The binder, a nanobody, starts out covering a mostly helical surface of a YgjP-like metallopeptidase domain-containing protein from Actinobacteria bacterium BACL2 MAG-121220-bin52. Every structure and binding effect described here is computed rather than measured.

Target sequence: MGEEDLYKRSLELLAKYLPECPVKPASVTWRTMSERWGSCTTVERSIRISERLNGAPGYVLDYLLVHELIHLMIADHGPAFEALLARFELGKEASAYLEGYEAGVRAGN

Starting binder: EVQLVESGGGLVQAGGSLRLSCAASGRTISNYPMGWFRQAPGKERTFVARITARLGITYYADSVKGRFTISRDNAKNTVYLQMNSLKPEDTAIYYCAASENISRGDNFDYWGQGTQVTVSS

Structure prediction before any mutation:
């Protein structure tokens, strides 16, 4: 999946899960990351997703995109953030996938 | 408001055991990574152990691997650290921690006030 398709997917998710968000991301890009699955620079409205998720199940990628899109509105991970993220119904499944992925990488070290 | 309260610390002889408890309130710990850290006097706080939210996968610092076991009881909203074969170098204040994000175990958002563990030789 290329970055143009990643950006288009982010806009679909924004409209579906965060219709009250007043802004769009300025960019959504793949990045080499080892310590995070994604990040958002709120001032720049720029979102980065780990290349490790390219080829992951669609619901896992969507979960990470929604997580970072919420940062366009909310900087911290408090109750307001959690309430927005809970709109994504496969969050527990996505979280479990990411835990299993990390465990597999660490076992190979 | 999330509160983490540690208990079970104390004075113990080298070779002995202690079990630390971390009772959480305000949030359900089953949704969050949980961990234990420790800080010896005059030193930085260091990682001891963590457990993941969904699958319960555990990670340990090399210095405690095989001696310490992290576990959780979701019904009691409590995390434990079973510490066996204690050494004087395990002497520290032990902190319970919780994370709300998809980060490694050294990126924790909530902290308890700590419980003292002292291991005499």

Numbering runs sequentially along each chain, without an antibody scheme. The binder's CDR2 lies along the target helix from K92 to R106, CDR1 meets target P79 and E82, and CDR3 touches target H77 and L98. Each design is made from the best one so far, called the template.

## Design 1: R54V

R54V produces tighter predicted binding to the target. In CDR2, arginine lies against target K92, S95, A96 and E99, while valine keeps only the packing and backbone hydrogen bond with E99. Removing a positive charge beside target K92 plausibly outweighs the lost contact. V54 is carried forward.

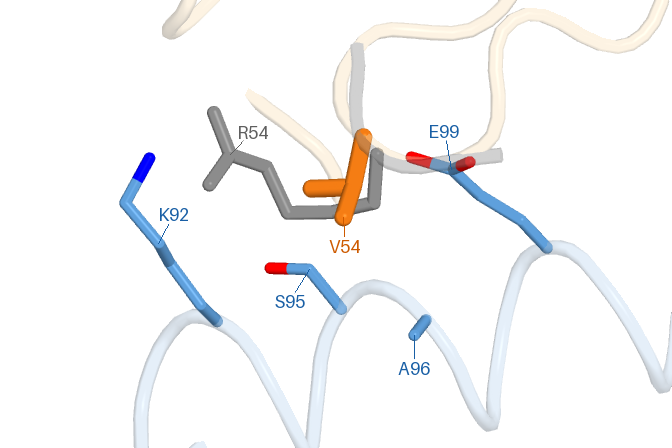
R54V beside target K92, S95, A96 and E99, with the old side chain gray, the new one orange and target residues blue. Throughout, dashed lines are the polar contacts of just the one model drawn; some don't hold up in repeat predictions, and the text doesn't count them.

## Design 2: V54R and L55F

The binder bearing V54R and L55F is predicted to fall far short of the template. Both positions previously hydrogen-bond to target E99 through their backbones, with L55 resting on target A96 and E99. No reliable pose emerges to show new contacts. Since the starting binder accommodates R54, suspicion falls on the bulkier phenylalanine, though it is not tested alone.

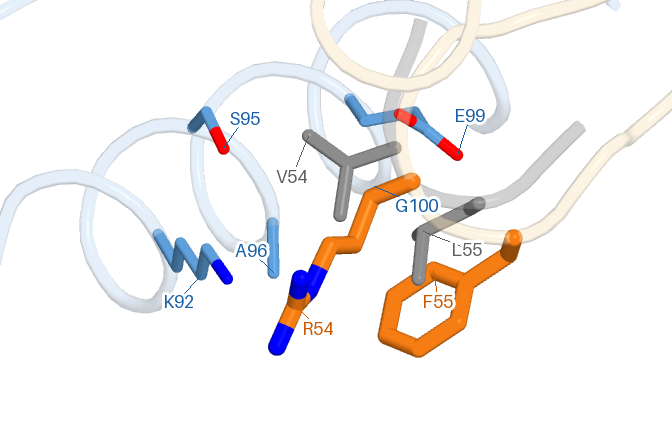
V54R and L55F with target K92, S95, A96, E99 and G100.

## Design 3: E100W

With E100W, the modelled complex seems more tightly bound. The CDR3 glutamate hydrogen-bonds to target H77, which tryptophan only grazes, so the local contacts do not explain the gain. Elsewhere, binder Y32 gains contact with target E82, and binder I102 with target H67. W100 enters the template.

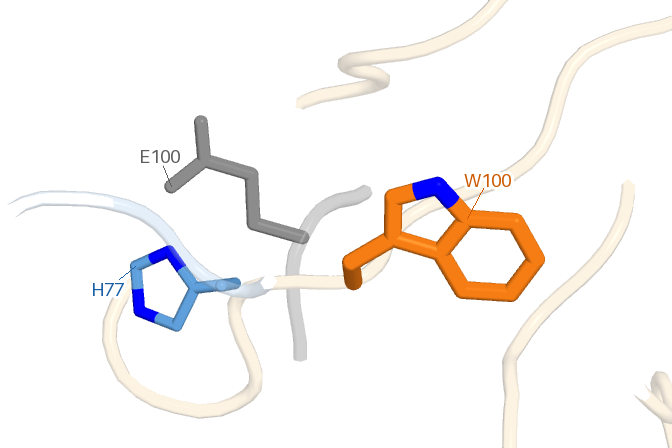
E100W beside target H77.

## Design 4: W100D and R104Y

Together, W100D and R104Y produce tighter predicted binding. D100 forms a salt bridge with target R36 and touches H77. Binder R104 had pressed against that same positive R36, whereas tyrosine lies against target W37 and E102 and makes a backbone hydrogen bond with E35.

Binder G105 and D106 also gain bonds to target E102 and R106 respectively, while binder R27 loses its salt bridge to target E82. Better charge matching around R36 may explain the joint gain. Both changes are kept.

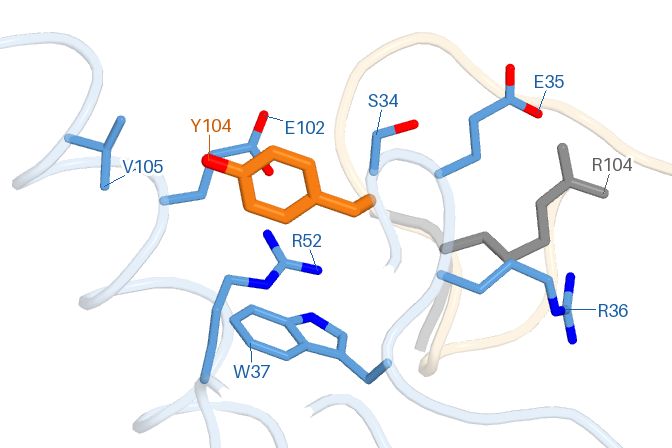
R104Y near target E35, R36, W37 and E102, with the old binder laid onto the new pose.

## Design 5: L55R and Y104G

The binder bearing L55R and Y104G underperforms the template in prediction. R55 retains leucine's contacts with target A96 and E99. G104 keeps the backbone bond to target E35 but has no ring to cover W37 and E102. That lost packing is a likely cost, although the two changes are not separated.

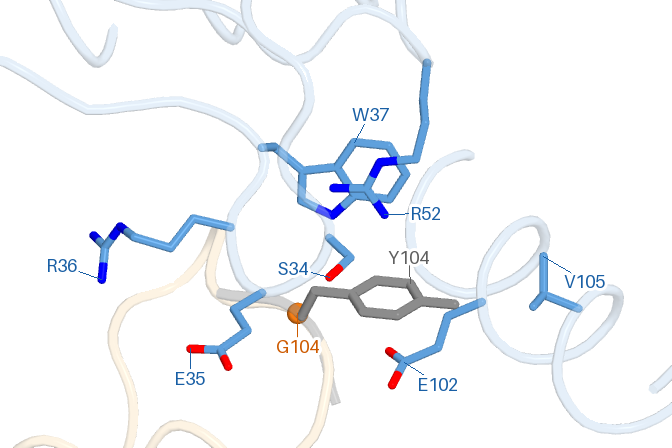
Y104G near target E35, R36, W37 and E102.

## Design 6: A53E and V54S

With A53E and V54S, the modelled complex seems far more loosely bound. Both new side chains hydrogen-bond to target S95, and serine also bonds to target E99. However, position 53 trades its backbone bond to E99 for a negative charge beside it. Repulsion and the cost of burying polar groups may outweigh the added bonds.

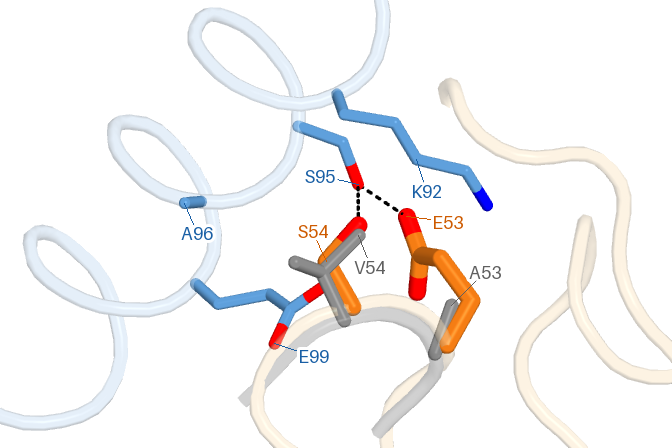
A53E and V54S with target K92, S95, A96 and E99.

## Design 7: I102L

I102L leaves predicted binding essentially unaltered. Leucine keeps the backbone bond to target W37 and the packing against W37, L64 and H67, exchanging target R36 and G38 for E68. Binder D106 loses its salt bridge to target R106. The site appears to accept either aliphatic shape, and the template retains I102.

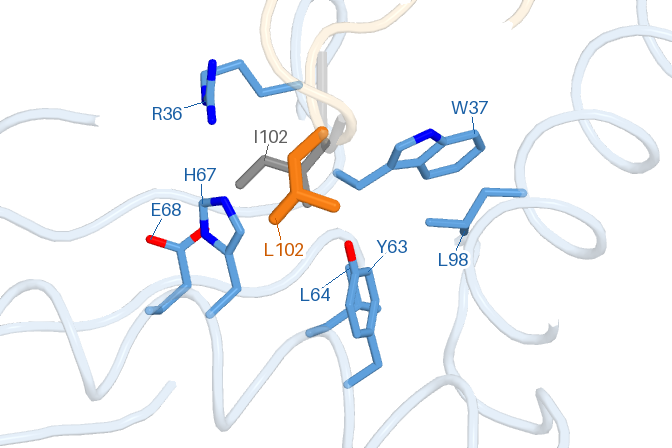
I102L among target R36, W37, L64, H67 and E68.

## Design 8: T28N and S103Y

The binder bearing T28N and S103Y is predicted to outperform the template. Position 28 in CDR1 keeps its backbone bond to target E82. In CDR3, serine only skims target E35, R36 and W37, while tyrosine rests against R36 and H77, plausibly filling unused space. Binder D100 and N101 gain hydrogen bonds to target H67 and S95 respectively. Both changes are carried forward.

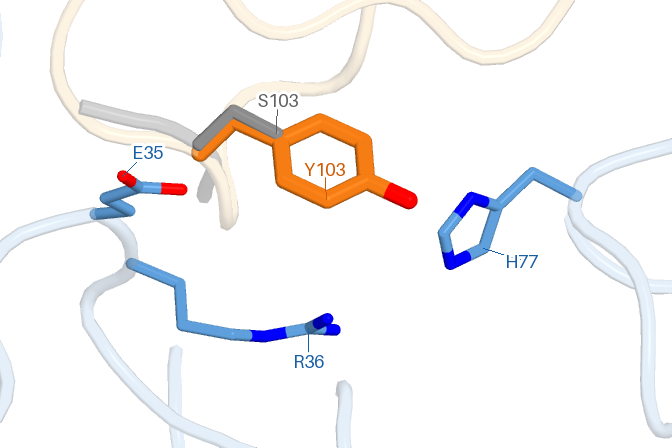
S103Y with target E35, R36 and H77.

## Design 9: Y104K

Y104K produces far weaker predicted binding. Tyrosine lies against target E35, W37 and E102, but the lysine design cannot be placed with confidence, leaving its contacts unknown. Despite the nearby acids, a flexible positive chain seems a poor substitute for the ring.

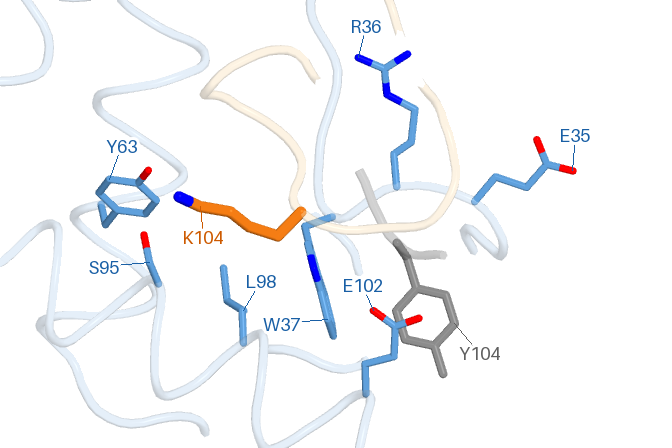
Y104K near target E35, W37 and E102, with the variant laid onto the earlier design's pose.

## Design 10: T52Y and D109L

With T52Y and D109L, the modelled complex seems much more loosely bound. In CDR2, tyrosine replaces threonine's hydrogen bond to target E99 with one to E102. In CDR3, leucine touches target H77 but cannot hydrogen-bond to it as aspartate does, and binder D100 loses contact with that histidine. Either change could be costly.

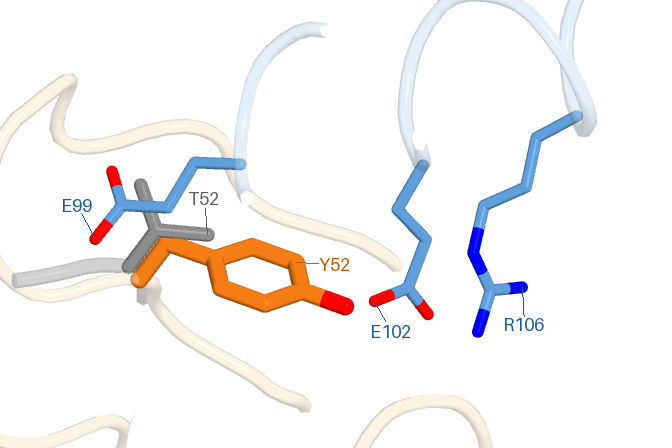
T52Y with target E99, E102 and R106.

## Design 11: D100P

The binder bearing D100P is predicted to underperform the template by a wide margin. Proline still touches target H77 but loses aspartate's hydrogen bond and packing with H67. The pose shifts, and binder N31 and N101 lose bonds to target K92 and Y63 respectively. Proline's rigid backbone may distort CDR3.

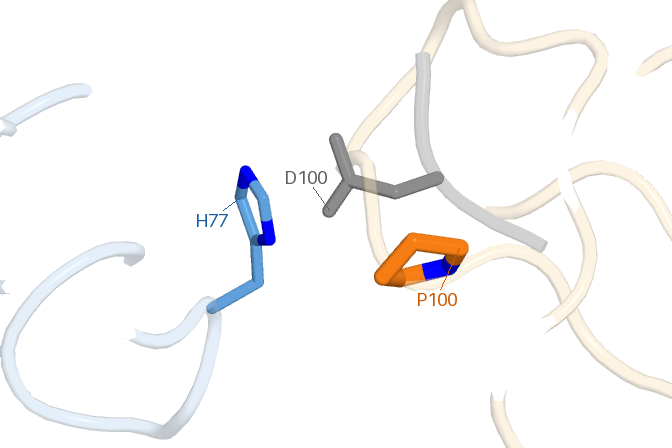
D100P beside target H77, with the old binder laid onto the new pose.

## Design 12: N101V

With N101V, the modelled complex seems more tightly bound. Asparagine hydrogen-bonds to target Y63 and S95, whereas valine simply fits against both. Binder G105 also loses its bond to target E102. A compact nonpolar group may be cheaper to bury here than an amide. V101 joins the template.

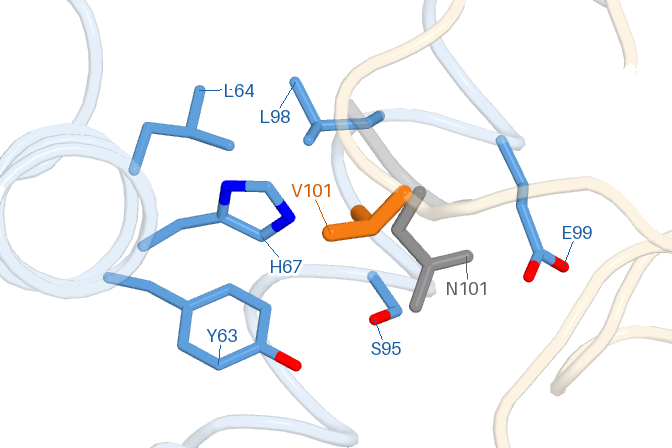
N101V among target Y63, L64, H67, S95 and L98.

## Design 13: A53G and Y59M

A53G and Y59M produce much weaker predicted binding. In the template, A53 bonds through its backbone to target E99, and Y59 covers target E102 and R106. The new design has no trustworthy pose. A more flexible CDR2 and the missing ring are both possible causes.

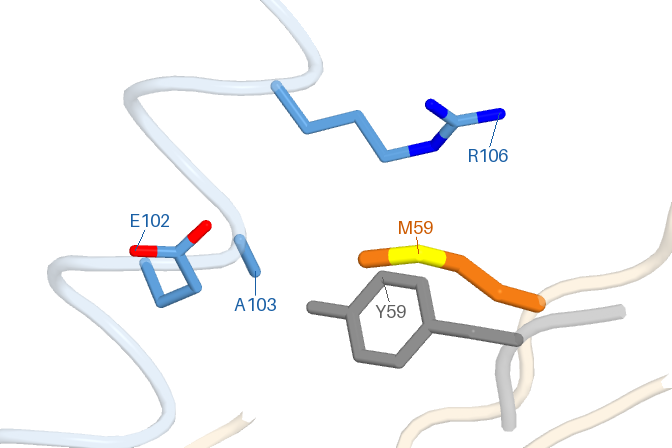
Y59M with target E102, A103 and R106.

## Design 14: Y103D

The binder bearing Y103D falls far behind the template in prediction. Aspartate gains a salt bridge to target R36 but gives up the ring's packing against R36 and H77. Binder N28, V54 and D100 also lose contacts. Charge pairing apparently cannot replace that broad surface.

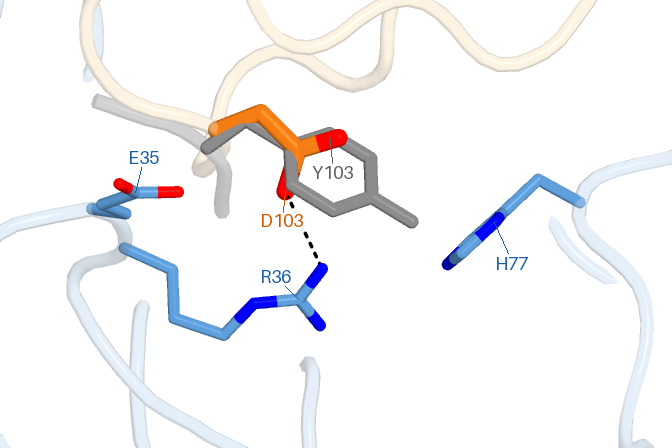
Y103D with target E35, R36 and H77.

## Design 15: I102F

With I102F, the modelled complex seems far more loosely bound. The backbone bond to target W37 survives, but packing moves from target W37, G38 and E68 to Y63 and L64, with H67 retained. Since leucine is tolerated, the ring is probably too large or rigid for this site.

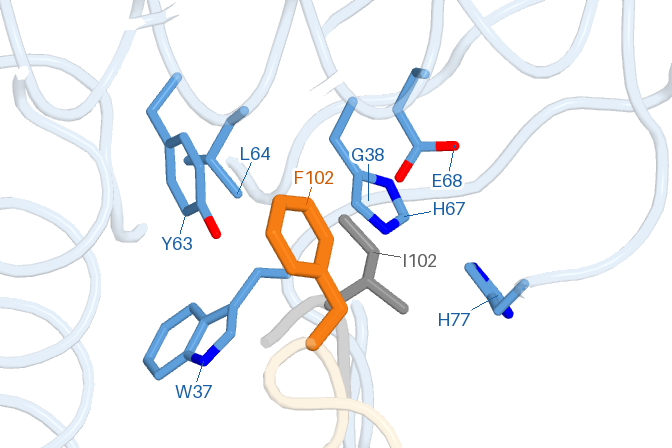
I102F among target W37, G38, Y63, L64, H67 and E68.

## Design 16: T52Y

T52Y alone produces weaker predicted binding. Its hydrogen bond again moves from target E99 to E102, while binder I57 and Y59 lose packing on those two residues respectively. Binder D106 loses its salt bridge too. The large ring may disturb neighbors that fit well around threonine.

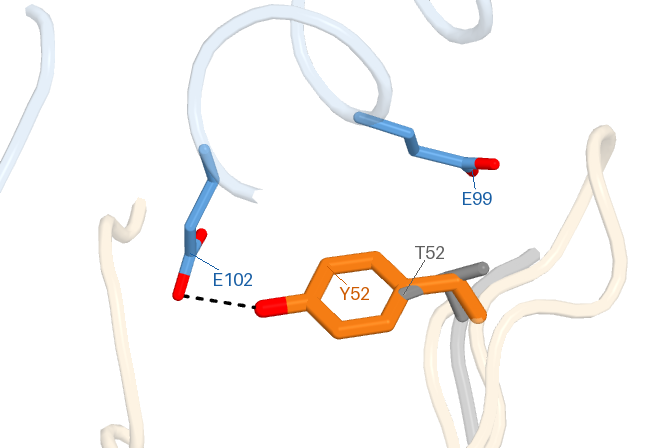
T52Y beside target E99 and E102.

## Design 17: Y103S

The binder bearing Y103S is predicted to fare far worse than the template. Serine loses the packing on target R36 and H77, making only glancing contact with E35, R36 and W37. Because binder N28 remains, this reversal isolates the value of Y103 and suggests that it contributes to the gain in design 8.

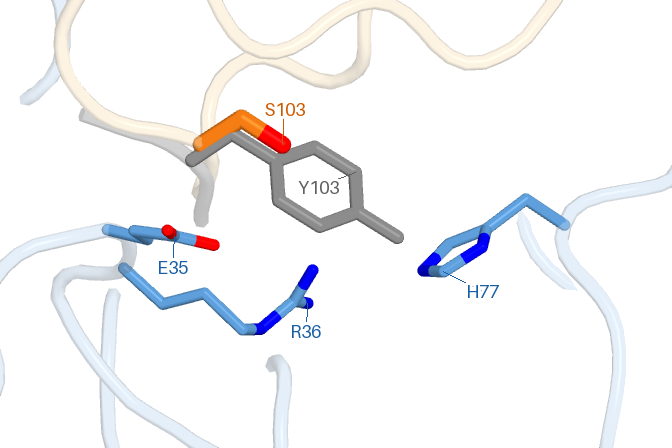
Y103S with target E35, R36 and H77.

## Design 18: Y110R

With Y110R, the modelled complex seems more loosely bound. This CDR3 tyrosine rests on target H77 and hydrogen-bonds to the backbone of H77 and G78, while arginine hardly reaches H77. Binder Y103 also loses contact with that histidine, suggesting that the two rings hold the target loop together.

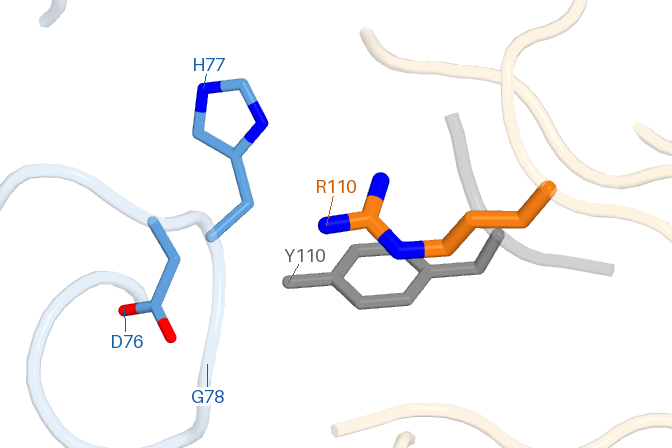
Y110R beside target D76, H77 and G78.

## The final template

Design 12 is the best overall, carrying T28N, R54V, E100D, N101V, S103Y and R104Y. It is predicted to bind far better than the start, with a confidently modelled interface.

Final binder: EVQLVESGGGLVQAGGSLRLSCAASGRNISNYPMGWFRQAPGKERTFVARITAVLGITYYADSVKGRFTISRDNAKNTVYLQMNSLKPEDTAIYYCAASDVIYYGDNFDYWGQGTQVTVSS

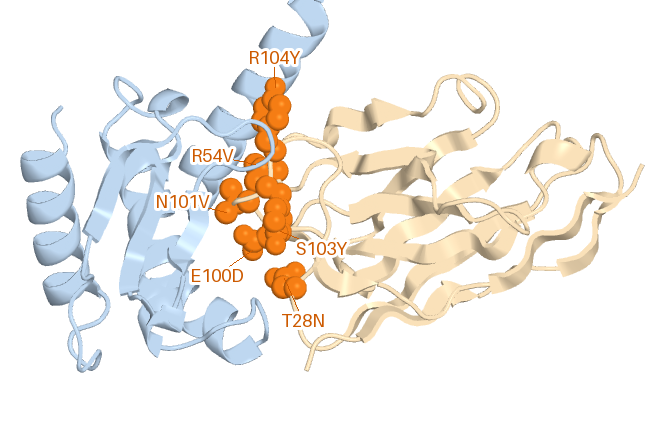
The whole final complex, with the target pale blue, the binder pale orange and side chains that differ from the start as orange spheres.

Along the target helix, the predictions favor a CDR2 that holds target E99 through T52 and the backbone of positions 53 to 55, with a small uncharged residue at 54 beside target K92. They disfavor tyrosine at binder position 52 and, on evidence from paired changes only, an acid at 53 or a ring at 55.

In CDR3, they favor aspartate at 100 near target H67, valine at 101 against target Y63, and isoleucine or leucine at 102 beside target W37. Tyrosines suit binder positions 103, 104 and 110, where they cover the target loops around R36, W37 and H77. The changes to avoid are proline at 100, phenylalanine at 102, and small or charged replacements for those tyrosines, even when a new salt bridge forms.